Mutating a minibinder against a putative invertase inhibitor

The target is the putative invertase inhibitor from Platanus acerifolia.

Target sequence: ADIVQGTCKKVAQRSPNVNYDFCVKSLGADPKSHTADLQGLGVISANLAIQHGSKIQTFIGRILKSKVDPALKKYLNDCVGLYADAKSSVQEAIADFKSKDYASANVKMSAALDDSVTCEDGFKEKKGIVSPVTKENKDYVQLTAISLAITKLLGA

Starting binder sequence: MPSPVELRRQIRRAIKKMYRLKPAMDDPLYAKFLAELAELREKVREVGNESLEALLEEAEESLKEIFREYKRRKAEEERQ

Computed backbone of the complex, before any changes:
């Protein structure tokens, strides 16, 4: 069996937040995933998270430049800060993966995952506000959850 | 007074800092982190948010585990 499919099976079993088909499609889109080891798949998923987070930041930036409800503006600005923190955390986690410090990588990937959850949940503080990034946040959570689960498979 | 989001960010930064400085852990650094977490606990108590309380407990447990690892390492070095 392909290492991507085998890893995604284990990840989905350990992380109810991770859809198996999403995992296979996301990792499989990177040609290097098919010759990667487990550590490499963790790095690939982390890099996918960085790419996706950058797209989210750009999208939020476009919304903020438009005529937007002042109440929505606060929560979008919170998300900008959260995704900046998440990017930093994931970049450090990649370095941790490469140095085989899987406990540190685990902590930093968990922080990035929670930053996305915090962004999404922030919109729930005020009734009548709907997050414009729910799907994007959910995908980010899955990408970070894949790397997070891999740190545990590696012994974190 | 920091918002719940900003306070969450502060606690996460403290956790990341503890792991970044793990190789340099010693008794003075442990005391410094304990003081930092105590300040964060006062702010979390004022906000009264269960999610923040749980995160702070995670930070406190992480610090204890890092310190235990330091003590094991120091004990091994002294036996050699």
């Amino acid at each position: 069996a392909d290492i991507v499919q085998g890893t995604c099976k284990k990840v989905a079993q350990r992380s109810p937040n991770v859809n198996y088909d999403f995992c296979v499609k996301s990792l499989g889109a990177d040609p290097k995933s098919h010759t990667a080891d487990l550590q490499g798949l963790g790095v690939i998923s982390a890099n996918l998270a960085i790419q996706h987070g950058s797209k989210i930041q750009t999208f939020i930036g476009r919304i903020l430049k438009s005529k937007v409800d002042p109440a929505l503006k606060k929560y979008l600005n919170d998300c900008v800060g959260l995704y900046a923190d998440a990017k930093s955390s994931v970049q450090e986690a990649i370095a941790d993966f490469k140095s085989k410090d899987y406990a540190s990588a685990n902590v930093k990937m968990s922080a990035a995952l929670d930053d996305s959850v915090t962004c999404e949940d922030g919109f729930k503080e005020k009734k009548g506000i709907v997050s414009p990034v729910t799907k994007e946040n959910k995908d980010y959570v899955q990408l970070t959850a894949i790397s997070l689960a891999i740190t545990k498979l590696l012994g974190a | 007074m920091p918002s719940p989001v900003e306070l969450r960010r502060q606690i996460r930064r403290a956790i990341k800092k503890m792991y970044r400085l793990k190789p340099a852990m010693d008794d003075p650094l442990y005391a410094k982190f304990l003081a930092e977490l105590a300040e964060l606990r006062e702010k979390v108590r004022e906000v009264g948010n269960e999610s923040l309380e749980a995160l702070l407990e995670e930070a406190e447990e992480s610090l204890k585990e890092i310190f235990r690892e330091y003590k094991r390492r120091k004990a091994e070095e002294e036996r050699q």

All structures and binding effects here are computed rather than measured, so they may be mistaken.

Arg8Lys+Arg9His changes the binder's first helix, where Arg8 forms a salt bridge with target Asp114 and rests on Thr118, while Arg9 pairs with target Asp85 and lies against Gly81 and Leu82. Does this mutant hold onto the target as well as before? No, it is predicted to hold on far less well. No reliable bound arrangement emerges, perhaps because lysine and the mostly neutral histidine cannot reproduce arginine's long, forked contacts with aspartate, though the two effects cannot be separated. The starting design remains the template for further mutations.

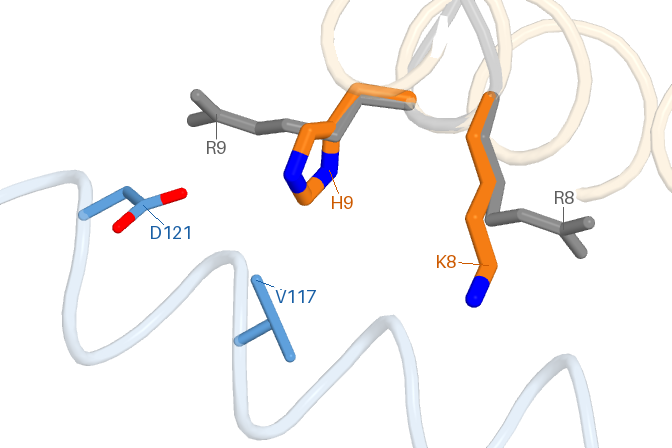
Arg8Lys+Arg9His near target Val117 and Asp121, with the old binder laid onto the new pose, old side chains gray, new ones orange and target residues blue. Each close-up shows one of several predicted models, with close polar atoms joined by dashes; the discussion ignores those that don't recur across predictions.

Asp26Thr alters a binder loop residue with no lasting target contact. Would it make a stronger or a weaker candidate? Weaker, by prediction, so it is set aside. The binder's placement becomes uncertain, which the contacts do not explain.

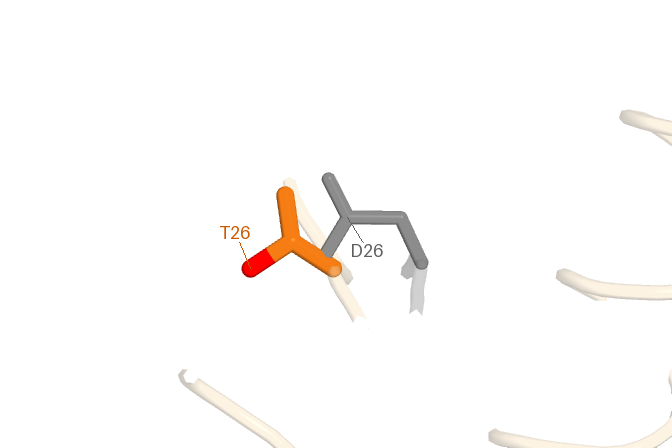
Asp26Thr, with no target residue close enough to draw.

Arg12Val replaces a first-helix residue that lies against target Ala111 and Asp114 and forms a salt bridge with the latter. Does it weaken or strengthen the association? It weakens the modelled association, and the template stands. No dependable pose is found; a short, branched valine probably cannot span the gap to this patch.

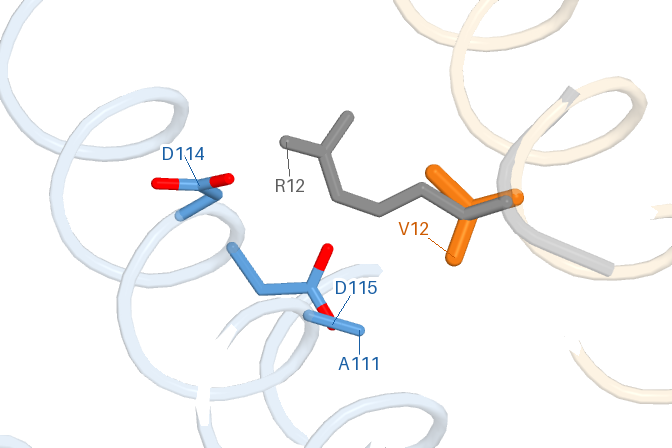
Arg12Val beside target Ala111, Asp114 and Asp115.

Assume Arg12Phe+Tyr19Trp+Lys22Asn is introduced, replacing the same arginine, a tyrosine resting on target Ser104 and Val107, and a loop lysine paired with target Asp101. Is binding predicted to drop? Yes, sharply, and the mutant is discarded. It has no trustworthy placement. Lost charge pairing and added bulk may both contribute, but no single mutation can be blamed.

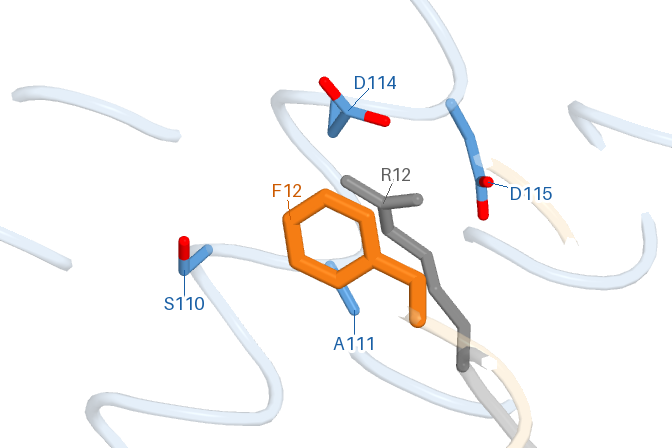
Arg12Phe beside target Ser110, Ala111, Asp114 and Asp115.

Glu46Thr changes a second-helix residue that makes no steady contact with the target. Does it give better affinity than the template has? No, predicted affinity is about equal, and the template stays. Thr46 does not engage the target either. Elsewhere, binder Arg8 gains packing against target Asp114 and a hydrogen bond to Thr118, while binder Arg20 loses its salt bridge to target Glu92, shifts that may offset each other.

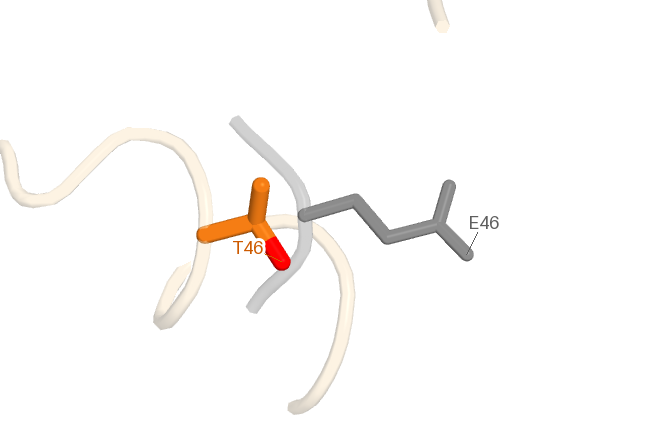
Glu46Thr, with no target residue in drawing range.

Leu34Ser+Glu77Arg alters the binder's second and third helices at positions without regular target contacts. Does this mutant hold on as well as the template? No, its computed hold is poorer, so neither mutation is kept. The bound pose becomes uncertain, and no direct contact accounts for the decline.

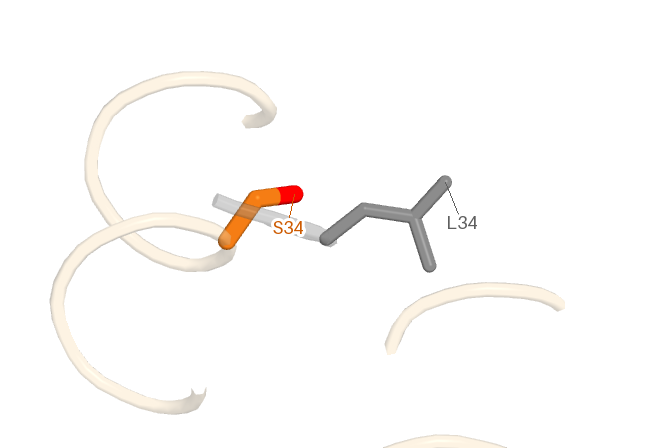
Leu34Ser, with no target residue near enough to show.

Pro23Arg replaces a proline in the loop after the binder's first helix, which has no stable contact with the target. Would this be a stronger or a weaker candidate? Much stronger, the prediction suggests, and it becomes the template. Arg23 only grazes target Asp101, which hardly explains so large a gain. A positive charge near that aspartate may help, as may freeing the loop from proline's constraint.

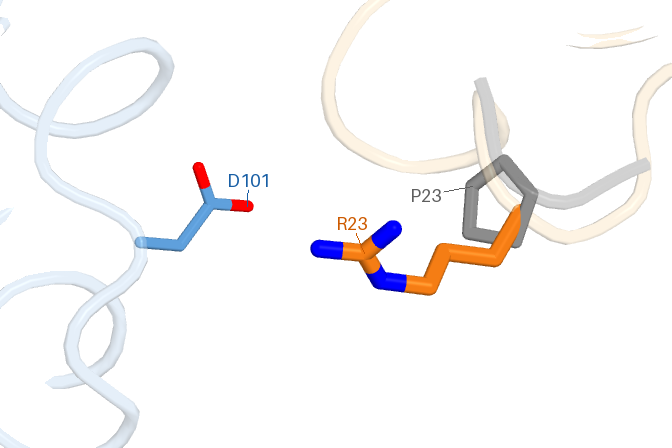
Pro23Arg beside target Asp101.

Leu34Lys+Leu37Ile+Arg68Glu changes two leucines in the second helix and an arginine in the third, none in sustained contact with the target. Does it weaken or strengthen the association? It strengthens the predicted association, and all three mutations join the template. The new residues make no lasting target contacts either, so any benefit is presumably indirect, perhaps through helix packing or charge distribution.

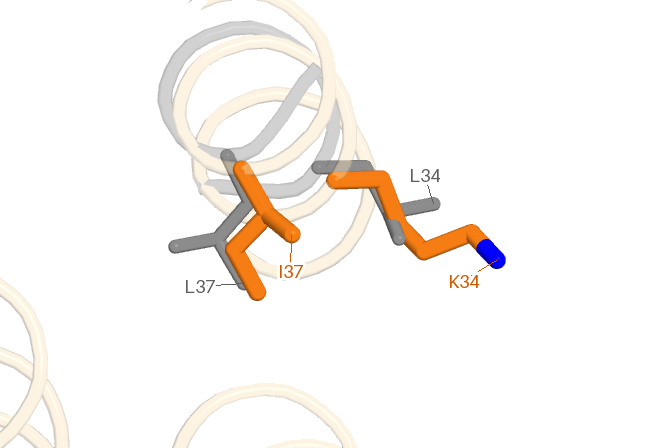
Leu34Lys+Leu37Ile, with no target residue close enough to appear.

Suppose Lys16Gln+Ser62His is introduced. Binder Lys16, in the first helix, hydrogen-bonds to target Ser89 and leans on Lys108, while binder Ser62, in the third, has no steady partner on the target. Is binding predicted to drop? No, it is predicted to rise, and both mutations are carried forward. Gln16 keeps the lysine's contacts, and His62 brushes target Val107. Either that light touch or less repulsion from target Lys108 could contribute; this mutant cannot distinguish them.

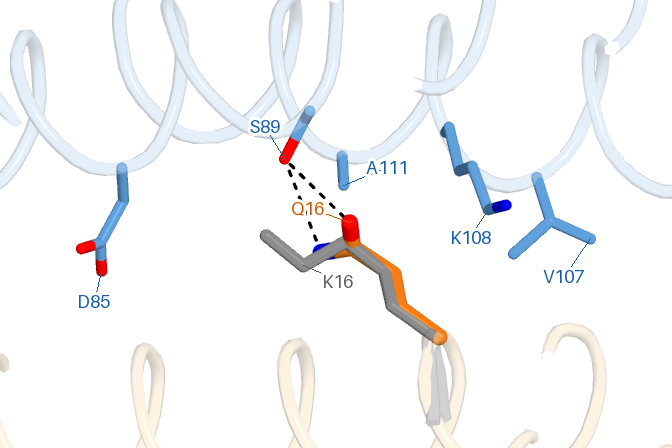
Lys16Gln among target Asp85, Ser89, Val107, Lys108 and Ala111.

Arg12Trp removes the binder arginine that sits against target Ala111 and forms a salt bridge with Asp114. Does it give better affinity than the template has? Yes, far better predicted affinity, making this the new template. Trp12 spreads over target Ser110, Ala111 and Asp114 and hydrogen-bonds to the aspartate, while binder Arg8 gains a hydrogen bond to target Thr118. The broad indole ring likely suits the surface left open by small serine and alanine side chains, with its NH still giving the aspartate a partner.

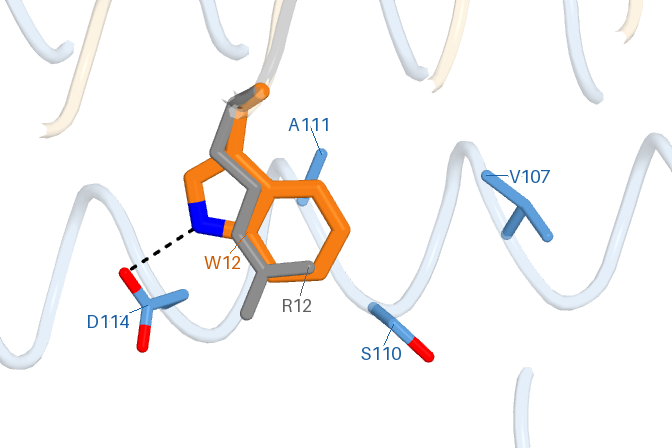
Arg12Trp beside target Val107, Ser110, Ala111 and Asp114.

Tyr19Leu replaces the first-helix ring lying across target Ser104 and Val107. Does the mutant hold on as well as before? No, it is expected to hold less well, so Tyr19 stays. Leu19 reaches only Val107, suggesting that the smaller side chain covers too little surface. Binder His62 settles against that valine too, but binder Arg8 loses its hydrogen bond to target Thr118, and binder Arg23 loses the salt bridge it makes with target Asp101 in the template.

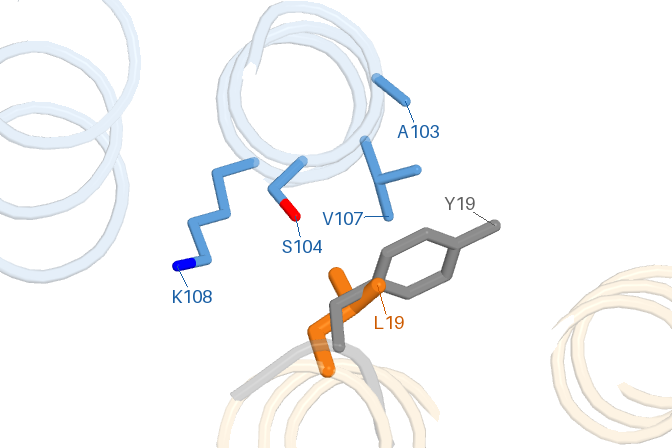
Tyr19Leu beside target Ala103, Ser104, Val107 and Lys108.

Val5Trp+Trp12Asn+Gln16Asp changes three first-helix residues. Val5 nestles against target Asp78, Leu82 and Thr118; Trp12 covers target Ser110, Ala111 and Asp114; and Gln16 meets target Ser89 and Lys108. Would this be a stronger or a weaker candidate? Far weaker, as modelled, and it is dropped. No convincing pose remains. Crowding at position 5, lost coverage at 12 and shorter reach at 16 are all plausible causes, but none is isolated.

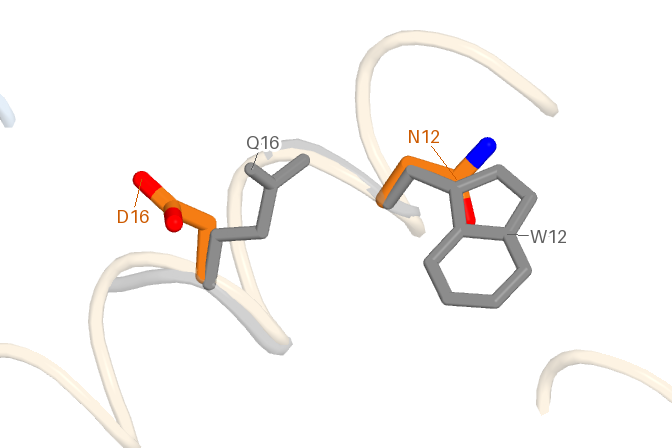
Trp12Asn+Gln16Asp, with the old binder laid onto the new pose and no target residue close enough to draw.

His62Val replaces the third-helix histidine that lightly touches target Val107. Does it weaken or strengthen the association? It weakens the computed association, so His62 is retained. Val62 has no persistent target contact, although binder Tyr19 now also rests on target Ala103. Histidine may supply reach that valine and the original serine lack, but such a faint contact is an incomplete explanation.

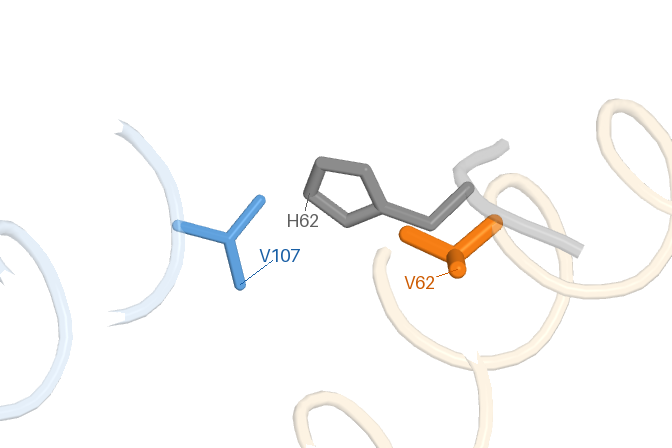
His62Val near target Val107.

Assume Gln16Glu+Ala54Glu+Arg79Gln is introduced, changing the binder's partner for target Ser89 and Lys108 along with two third-helix residues that lack steady contacts. Is binding predicted to drop? No, it is predicted to stay about level, and the template is unchanged. Glu16 preserves the hydrogen bond and packing, while the other two remain unengaged. Binder Arg13 adds packing against target Asp85 and a hydrogen bond to Ser89, binder Tyr19 reaches target Ala103, and binder Val5 leaves target Thr118. A negative charge beside target Lys108 brings no evident advantage in this combination.

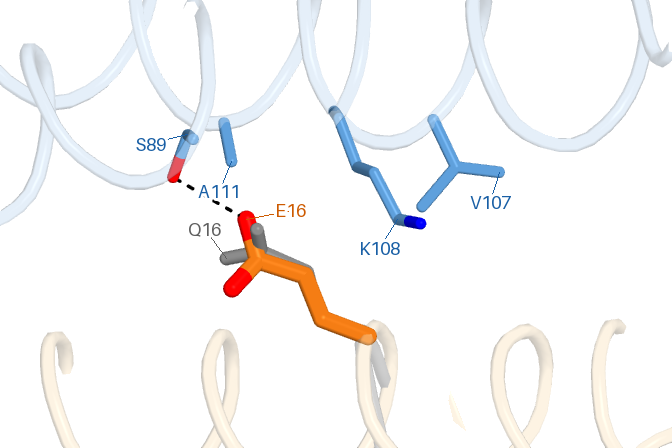
Gln16Glu beside target Ser89, Val107, Lys108 and Ala111.

Trp12Arg+Gln16Lys restores two starting residues, replacing the ring over target Ser110, Ala111 and Asp114 and the amide by target Ser89 and Lys108. Does it give better affinity than the template has? No, predicted affinity is poorer, and the template stands. Arg12 regains its salt bridge with target Asp114 but misses Ser110, and binder Arg8 loses its hydrogen bond to target Thr118. Lys16 keeps the glutamine's contacts and adds target Ala111. Given the effect of Arg12Trp alone, losing the ring is the likelier cause.

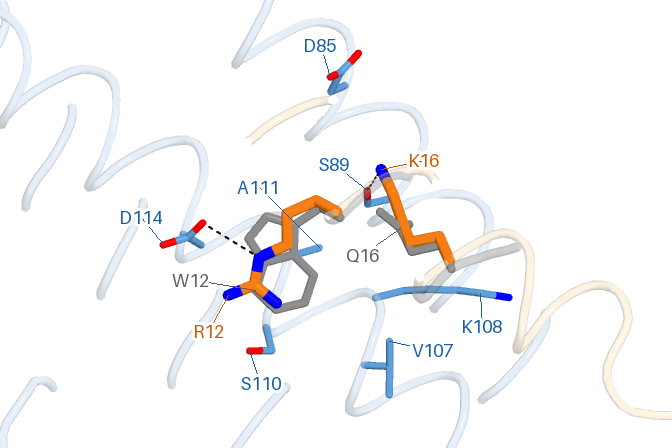
Trp12Arg+Gln16Lys, with target residues including Ser89, Lys108, Ser110, Ala111 and Asp114.

Gln16Lys alone replaces the glutamine that hydrogen-bonds to target Ser89 and lies against Lys108. Does this mutant hold on as well as before? Yes, about as well by prediction, and the template keeps Gln16. Lys16 preserves both contacts and adds target Ala111, while binder Arg23 loses its salt bridge to target Asp101. This points to position 12 as the source of the double reversion's loss, and suggests that Ser62His mattered more than Lys16Gln when they arrived together.

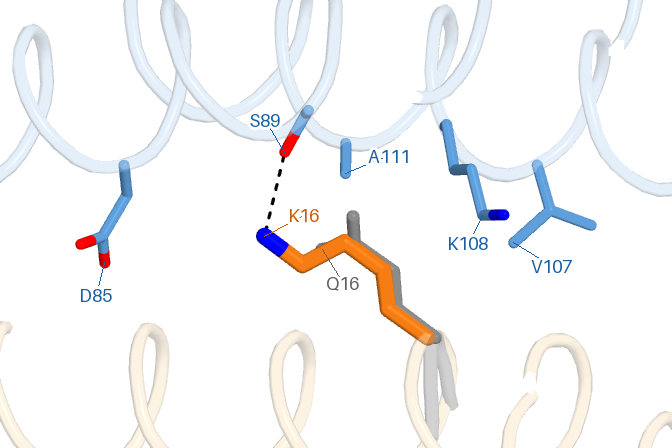
Gln16Lys among target Asp85, Ser89, Val107, Lys108 and Ala111.

The best design overall carries Arg12Trp+Lys16Gln+Pro23Arg+Leu34Lys+Leu37Ile+Ser62His+Arg68Glu. It is predicted to bind far better than the starting design, with a confidently modelled interface.

Final binder sequence: MPSPVELRRQIWRAIQKMYRLKRAMDDPLYAKFKAEIAELREKVREVGNESLEALLEEAEEHLKEIFEEYKRRKAEEERQ

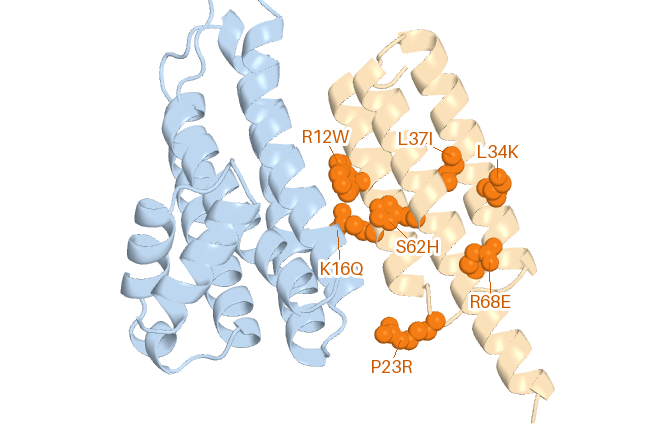
The whole final complex, with the target pale blue, the binder pale orange and side chains that differ from the start as orange spheres.

The predictions favor a binder whose first helix and following loop bring positive charges to the target's acidic residues. Binder Arg8 pairs with target Asp114, binder Arg9 and Arg13 with target Asp85, binder Arg20 with target Glu92, and binder Lys22 and Arg23 with target Asp101. Arginine is much preferred to proline at 23, although its salt bridge, like that of Arg20, can disappear without a clear predicted cost.

Among these charges, the predictions favor aromatic coverage: tryptophan at 12, combining a broad ring with a hydrogen bond to target Asp114, and tyrosine at 19, across target Ser104 and Val107. Binder position 16 accepts glutamine, lysine or glutamate, all long enough to hydrogen-bond to target Ser89. Valine at 5 supplies compact packing by target Leu82, and histidine is preferred to valine at 62.

The models disfavor valine at binder position 12, leucine at 19, threonine at 26, and the combined replacements tried at 8 and 9, at 12, 19 and 22, at 5, 12 and 16, and at 34 and 77. Positions without direct target contacts still deserve attention, since changing them can move predicted binding either way.